# Nanobody substitutions against a Halobacteriales JAB domain protein

An arginine on a strand, with phenylalanines nearby, was the landmark of this site on the target, a JAB domain-containing protein from Halobacteriales. All structures and outcomes here were computed, and none was confirmed by experiment.

Target sequence: MRTLVVPERVRAALERHVADRHPEEAGGYLRCERRGDALVATEVVPVENDADDPERRFETTVDERAPGLPRVFYHSHTLPSAPASLTETDRKRIPEQYALVLFAPDGEVFTFRAFKRGLVRWHAIAVTDRSETNVETPIPHPRTDPH

Starting nanobody (VHH): DVQLVESGGGLVQAGGSLRLSCAASGFLPHILDEYWGRQAPGKGREWVSGIQVESGRTAYASSVKGRFTISRDNAKNTLYLQMNNLKPEDTALYYCVKGVQVVVDDDDDVVDVDYWGQGTQVTVSS

The two are predicted to dock like this:
Amino acid sequence: MRTLVVPERVRAALERHVADRHPEEAGGYLRCERRGDALVATEVVPVENDADDPERRFETTVDERAPGLPRVFYHSHTLPSAPASLTETDRKRIPEQYALVLFAPDGEVFTFRAFKRGLVRWHAIAVTDRSETNVETPIPHPRTDPH
Amino acid sequence: DVQLVESGGGLVQAGGSLRLSCAASGFLPHILDEYWGRQAPGKGREWVSGIQVESGRTAYASSVKGRFTISRDNAKNTLYLQMNNLKPEDTALYYCVKGVQVVVDDDDDVVDVDYWGQGTQVTVSS
């Protein structure tokens, strides 16, 4: 999978959830359908933030309310100093194949960054609001700094 | 090795204006989003303003709304911050960040790479 499609209705639901929980980190799952080389998000399944410090962390335990595979685990980063990407803690602790970070330093989502777990590291995947008709994916380029 | 270079900082009196620029020292593929942050002496980093490259959507920290304007030159991939009505509390090292997607190996696998500038000092005197 190289693309996560987030239709407008799903984006709006994500933005609402993030705004409702701010300044606490919001999180949950996207129910997805595989369409070619894309995951298409169809539904937001919010979950409670179980962290002792919910303004700095999102924690949850996978339970029977999580949607089936394929799914995307999402959570927000709410501090102005937080990264727009996965933290080192996220990279180590997220048990999912796919992740989405919603960077929202003032309660309004500024960026959506999606990731796929690889054998060695998490890889970025494109985020789009267009189903299967997207004109461009990230252009192949000689390797620069893969970390 | 690509690095981001900020310029346009300096000493200015309160009420004044400065325009910061941020350019890459070489080619950056697929820039997704860009932002300015700042760090005042003895404080943590603070997010100031961001822009999404494809949509042109901008966002601002509440402390700078109405005074600062983020923009970019799409042809040069240069990021700007126009700072008006500067206040002493705007004194900080201002740095840019560019979020870039790069292809790793010969696969279509992509990684998210953030490039960080070293910063340019802005000092606002009263």
């Amino acid at each position: 999978m190289r693309t996560l499609v987030v239709p407008e209705r799903v984006r709006a639901a994500l933005e609402r959830h993030v705004a409702d929980r701010h300044p606490e980190e919001a999180g949950g799952y996207l129910r997805c359908e595989r369409r070619g080389d894309a995951l298409v998000a169809t539904e937001v399944v919010p979950v409670e933030n179980d962290a002792d410090d919910p303004e700095r962390r999102f924690e949850t335990t996978v339970d029977e309310r999580a949607p089936g595979l394929p799914r995307v685990f999402y959570h927000s980063h709410t501090l102005p100093s937080a990264p727009a990407s996965l933290t080192e803690t996220d990279r180590k602790r997220i048990p999912e194949q796919y992740a989405l970070v919603l960077f929202a330093p003032d309660g309004e989502v500024f960026t959506f960054r999606a990731f796929k777990r690889g054998l060695v590291r998490w890889h970025a995947i494109a985020v789009t609001d267009r189903s299967e008709t997207n004109v461009e994916t990230p252009i192949p380029h000689p390797r620069t700094d893969p970390h | 090795d690509v690095q981001l270079v900020e310029s346009g900082g300096g000493l200015v009196q309160a009420g004044g204006s400065l325009r910061l620029s941020c350019a890459a020292s070489g080619f950056l593929p697929h820039i997704l989003d860009e932002y300015w942050g700042r760090q005042a002496p003895g404080k943590g980093r603070e997010w100031v303003s961001g822009i999404q490259v494809e949509s042109g959507r901008t966002a601002y920290a509440s402390s700078v709304k109405g005074r600062f304007t983020i923009s970019r030159d799409n042809a040069k991939n240069t990021l700007y911050l126009q700072m008006n009505n500067l206040k002493p509390e705007d004194t900080a090292l201002y740095y840019c960040v560019k979020g870039v997607q790069v292809v790793v190996d010969d696969d279509d696998d992509v990684v998210d790479v953030d490039y960080w500038g070293q910063g340019t000092q802005v000092t606002v005197s009263s």

Residues are numbered sequentially along each chain, not by an antibody scheme. Each design was built on, and compared with, the best one so far, called the reference.

## G50K

The G50K mutant was predicted to bind less avidly than the starting design, which remained the reference. The substitution put a long, positive side chain into CDR2, but neither molecule could be placed reliably on the target, so no contacts explained the result.

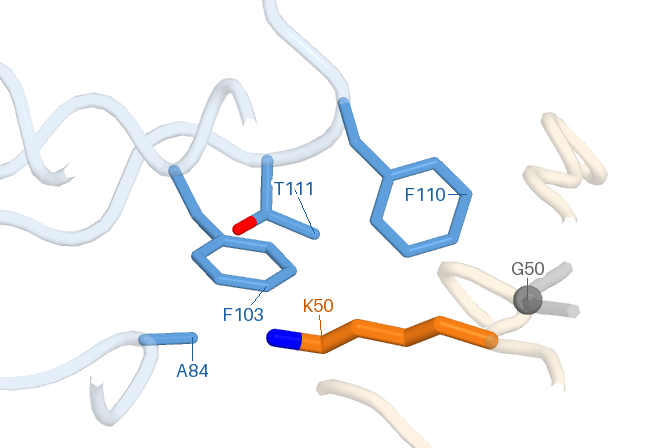
G50K near target Ala84, Phe103, Phe110 and Thr111, with the old side chain gray, the new one orange and target residues blue. Dashes in these pictures mark polar contacts in a single prediction; the text counts only contacts that most of the models share.

## R57K and Q101R

The R57K/Q101R variant was expected to bind more tightly and became the reference. It now had a defined placement: Arg101 in CDR3 grazed target Ala124, Ile125 and Ala126, while Lys57 in CDR2 sat near the like-charged target Arg11. Neither contact clearly explained the gain, and neither substitution could be credited alone.

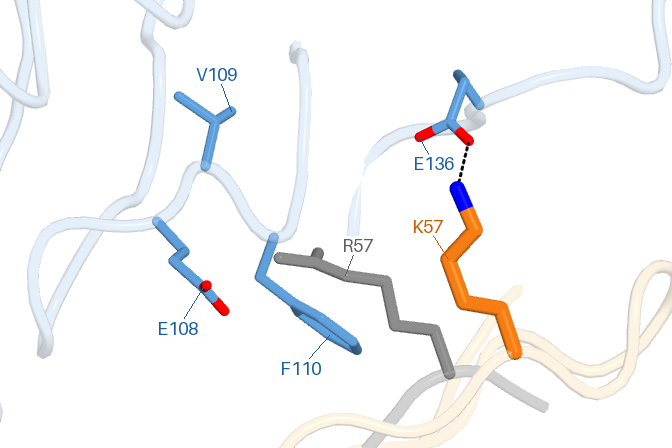
R57K with target Glu108, Val109, Phe110 and Glu136.

## I31V, K57R and V111D

With I31V, K57R and V111D, modelled binding improved, and all three were carried forward. In CDR3, Val111 had only brushed target Ala124, whereas Asp111 formed a salt bridge with Arg91 on a target helix. The restored Arg57 lay lightly against target Val109 and Phe110 instead of near Arg11. Position 31 in CDR1 made no stable contact before or after.

The binder also shifted: Tyr35 now rested on target Phe103, Val104 on target Arg121, and the Asp112 backbone hydrogen-bonded to target Ser85. Better charge pairing plausibly helped, although the substitutions were not separated.

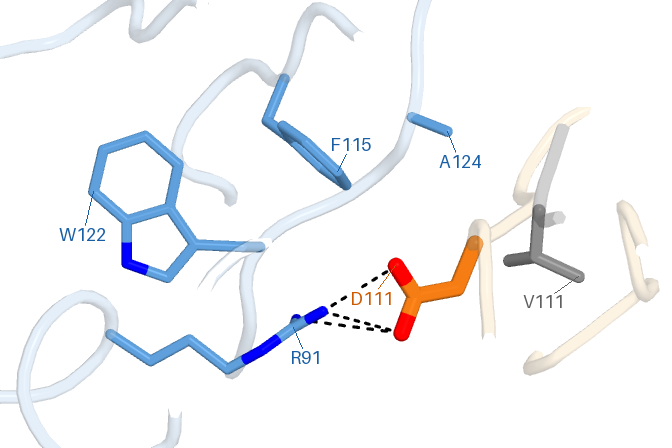
V111D with target Arg91, Phe115, Trp122 and Ala124.

## G50D, G56N and G99R

The G50D/G56N/G99R mutant was predicted to bind far less avidly than the reference, and no dependable complex emerged. Gly50 had skimmed target Phe110, Gly99 in CDR3 had skimmed target Arg113, and Gly56 in CDR2 had no steady partner. Crowding or repulsion between arginines could have contributed.

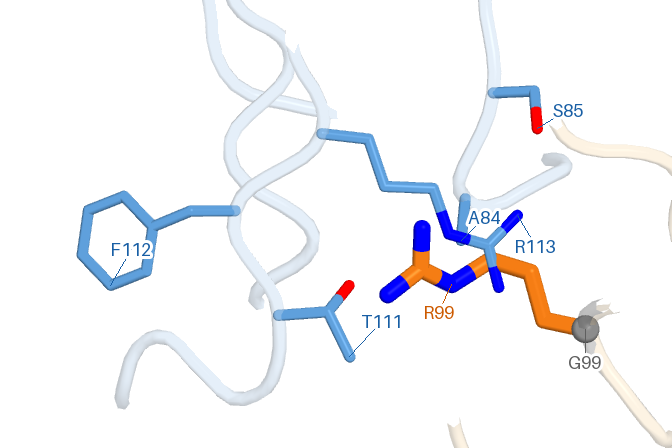
G99R laid onto the reference pose, with target Ala84, Ser85 and Arg113.

## G50V

The G50V variant was expected to bind far less tightly than the reference. Valine packed against target Phe110, which glycine had hardly reached, and the Asp112 backbone gained a hydrogen bond to target Arg91. However, Asp33 lost its packing on target Thr111. The branched side chain may have disturbed the neighbouring fit, despite adding a hydrophobic contact.

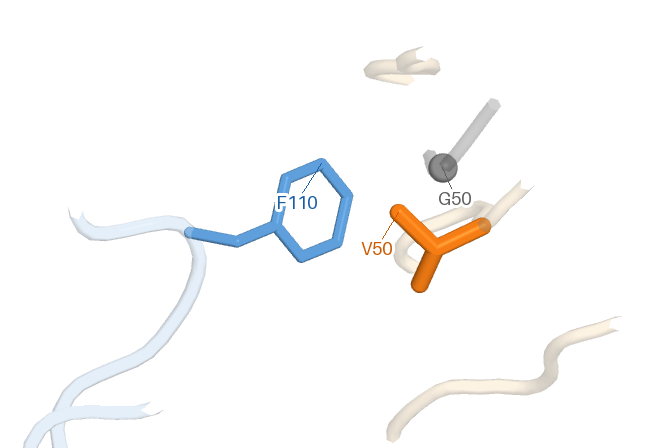
G50V beside target Phe110.

## E54R and D111E

As for E54R with D111E, predicted binding ended up worse. Position 54 in CDR2 had no steady contact in either form. Glu111 kept the negative charge but lost the salt bridge to target Arg91, only grazing target Arg121, Trp122 and Ala124. The binder moved, and Tyr35, Val104 and Asp112 lost their respective contacts with target Phe103, Arg121 and Ser85. The longer acid may have fitted poorly, though the charge reversal at 54 could also have mattered.

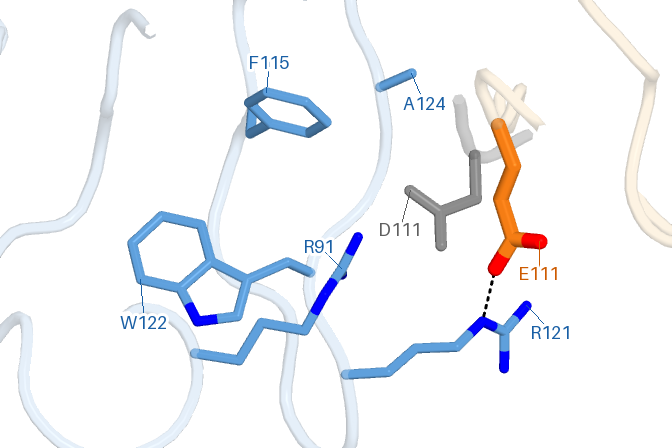
D111E with target Arg91, Arg121, Trp122 and Ala124.

## D114R

The D114R mutant was computed to bind far less avidly than the reference. Asp114 in CDR3 had engaged the target by packing on Pro83, hydrogen-bonding to the Ala84 backbone and forming a salt bridge with Arg113. Arg114 made only a hydrogen bond to the backbone of target Ala82. The binder shifted, losing packing by its Tyr35, Arg45 and Val110, although Lys65 paired with target Glu108. Replacing a partner of target Arg113 with a like charge was the probable cause.

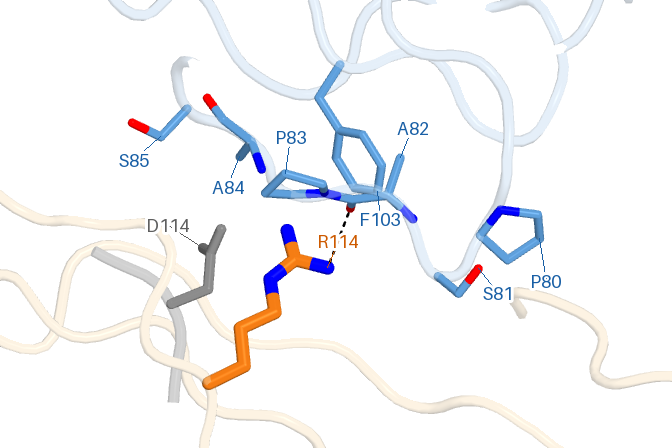
D114R with the target loop from Pro80 to Ser85 and target Phe103.

## G50Y and D112N

The G50Y/D112N variant was predicted to bind far less tightly and could not be placed with confidence. In the reference, Asp112 in CDR3 had lain against target Arg113, Phe115 and Ala124. Removing its charge, introducing a large ring beside target Phe110, or both could have been responsible.

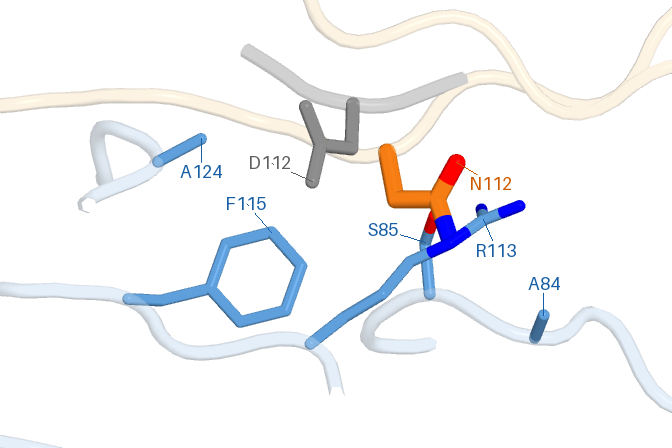
D112N laid onto the reference pose, with target Ser85, Arg113, Phe115 and Ala124.

## D111E and D112Y

With D111E and D112Y, the nanobody was modelled to bind about as well as before, and the reference was kept. Glu111 paired with target Arg121 instead of Arg91. Tyr112 retained the packing on target Arg113, Phe115 and Ala124, and hydrogen-bonded to the target backbone at Ala114 and Ile125 in place of the Ser85 link. As the binder shifted, its His30, Asp33 and Arg101 gained packing while Tyr35, Arg45 and Ala59 lost some. The exchanges apparently balanced.

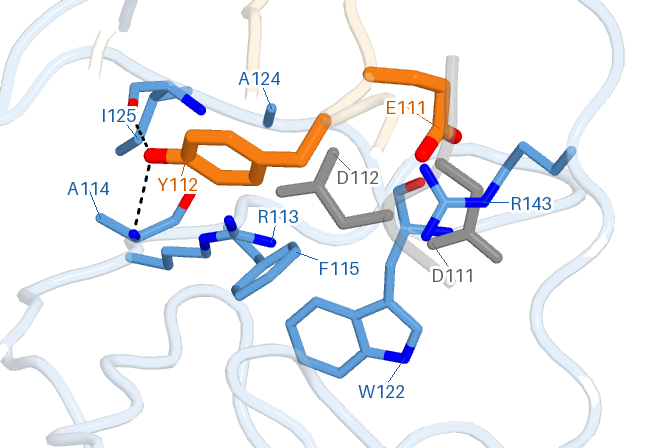
D112Y and D111E with target Arg113, Ala114, Phe115, Ala124 and Ile125.

## R101M

The R101M mutant was expected to bind far less avidly than the reference. Methionine lost arginine's light contact with target Ala124, Ile125 and Ala126. Binder Asp112 also rearranged, gaining a salt bridge to target Arg113, changing its hydrogen bond to target Ser85 and leaving target Ala124. These mixed changes did not explain so large a drop.

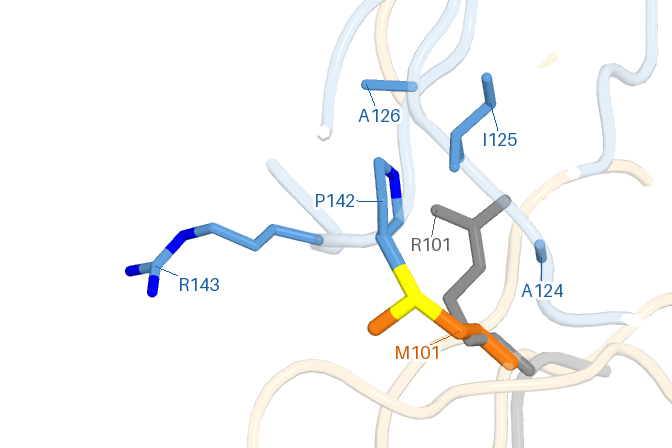
R101M with target Ala124, Ile125 and Ala126.

## L32E and E54S

The L32E/E54S variant was predicted to bind far less tightly, with no reliable placement. Leu32 in CDR1 had only just reached target Arg113, and Glu54 had no stable partner. An acid near that arginine might have seemed favourable, but the leucine may have been supporting the binder's own loops.

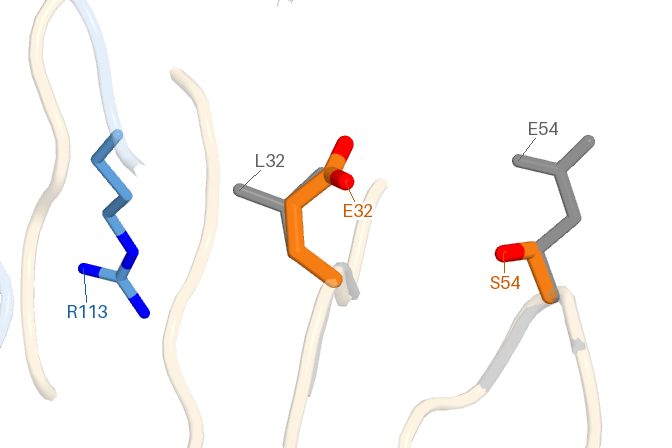
L32E and E54S laid onto the reference pose, with target Arg113.

## D112S

As for D112S, computed binding ended up worse. Serine still touched target Phe115 but lost the packing on target Arg113 and Ala124 and the backbone hydrogen bond to target Ser85. It was probably too small to cover a patch that both aspartate and tyrosine had spanned.

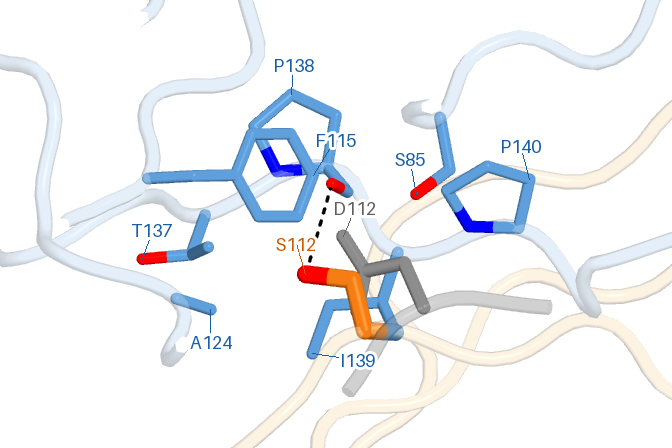
D112S with target Ser85, Phe115 and Ala124.

## L32T

The L32T mutant was predicted to bind far less avidly than the reference. Threonine brushed target Arg113 just as leucine had, so the contacts offered no explanation. This isolated substitution was consistent with a structural role for the larger, nonpolar leucine.

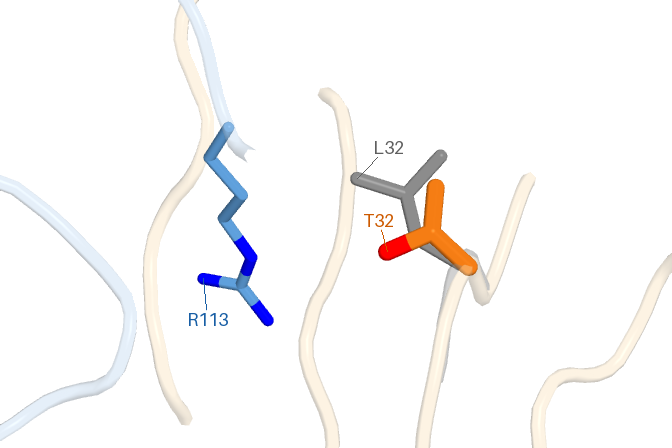
L32T beside target Arg113, with the reference binder laid onto the new pose.

## D33E, G50L and Q52D

The D33E/G50L/Q52D variant was expected to bind less tightly than the reference. In CDR1, Glu33 kept the salt bridge to target Arg113 but packed on target Ala84 instead of Thr111. In CDR2, Asp52 stayed against target Phe110, trading glutamine's hydrogen bond to that residue's backbone for a salt bridge with target Arg113. Leu50 reached target Phe103, Pro105 and Phe110.

Binder Tyr35, Asp112 and Trp116 gained contacts, but Trp47 left target Phe110 and Asp114 lost its bridge to target Arg113. The new side chains may have displaced partners that were already serving well.

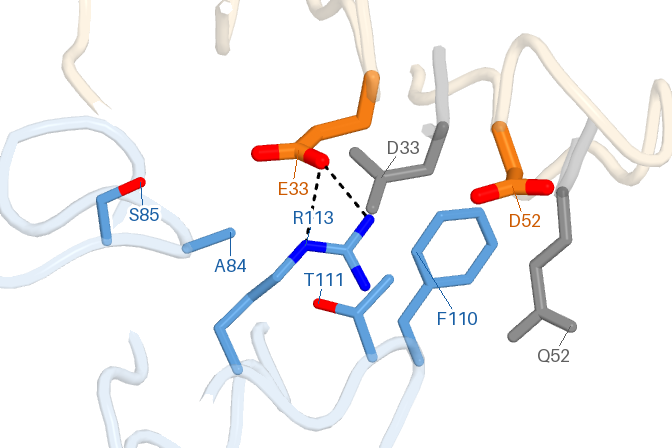
D33E and Q52D with target Ala84, Phe110, Thr111 and Arg113.

## D109L

With D109L, predicted binding improved, and this design became the reference. Both side chains at this CDR3 position packed against target His123, so no new partner accounted for the gain. Leucine may have suited the histidine ring better, and would cost less than a carboxylate to shield from water.

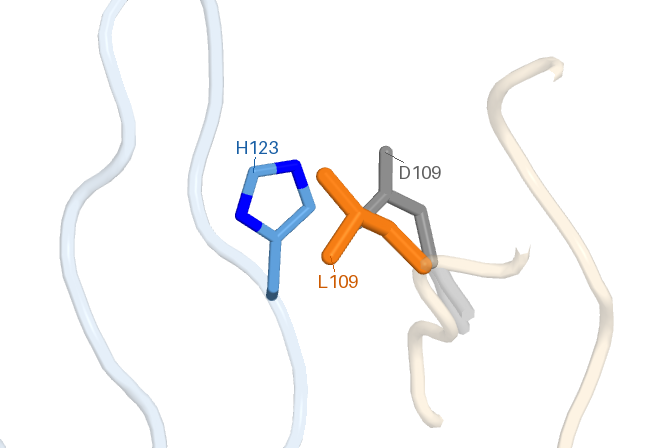
D109L beside target His123.

## Y35L and G50F

The Y35L/G50F mutant was computed to bind far less avidly than the new reference and gave no trustworthy complex. Tyr35 in CDR1 had hydrogen-bonded to the backbone of target Pro80 and rested on target Phe103. Leucine offered neither its hydroxyl nor its ring, while Phe50 added bulk near target Phe110. Either change could have been harmful.

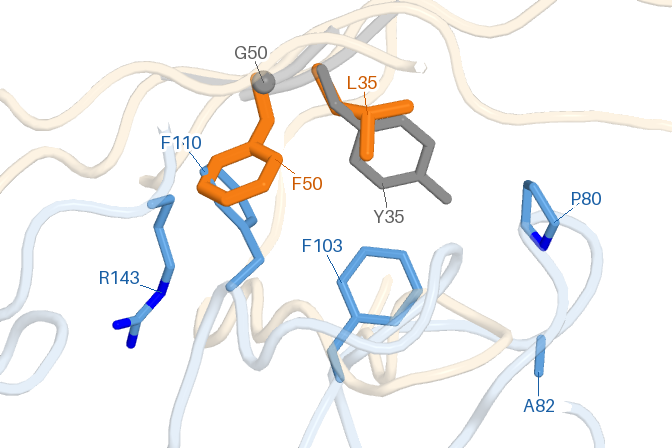
Y35L and G50F laid onto the reference pose, with target Pro80, Phe103 and Phe110.

## L32A and D111M

The L32A/D111M variant was predicted to bind far less tightly, and its placement was uncertain. Methionine could not reproduce the salt bridge from Asp111 to target Arg91, and alanine removed most of the Leu32 side chain. Both were plausible causes.

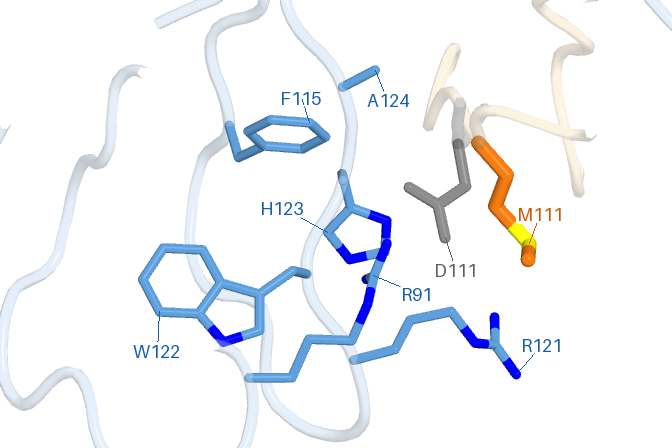
D111M with target Arg91, Phe115, Trp122 and Ala124.

## The final design and what the target wants

The best design was the one made by D109L, which differed from the start by I31V, Q101R, D109L and V111D. It was predicted to bind far better than the starting nanobody, with moderate confidence in the modelled interface.

Final sequence: DVQLVESGGGLVQAGGSLRLSCAASGFLPHVLDEYWGRQAPGKGREWVSGIQVESGRTAYASSVKGRFTISRDNAKNTLYLQMNNLKPEDTALYYCVKGVRVVVDDDDLVDDVDYWGQGTQVTVSS

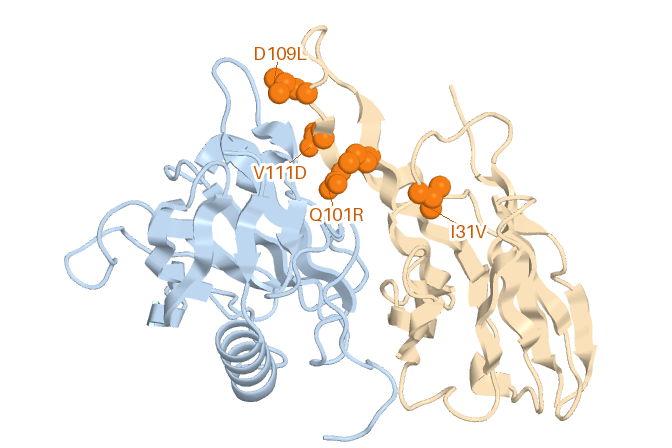
The final complex, with the target pale blue, the binder pale orange and side chains that differ from the start as orange spheres.

The predictions favoured acids facing the target's arginines: binder Asp33 and Asp114 at Arg113, Asp111 at Arg91, and Asp105 at Arg121. The target's proline and phenylalanine patch took aromatic partners in binder Tyr35 and framework Trp47, with Gln52 and Ala59 also against target Phe110. Along CDR3, Val104 and Val110 made backbone hydrogen bonds to target Arg121 and Ala124, respectively. Leucine was preferred to aspartate at binder position 109, against target His123, and position 112 appeared to need enough size to span target Arg113, Phe115 and Ala124.

The predictions also favoured keeping binder Leu32, Gly50 and Arg101, despite their faint contacts. Every design that replaced Gly50 fared worse, although only lysine and valine were tested alone. The changes to avoid were a side chain at binder position 50, a positive charge at 114, a residue as small as serine at 112, and new contacts made at the expense of established ones.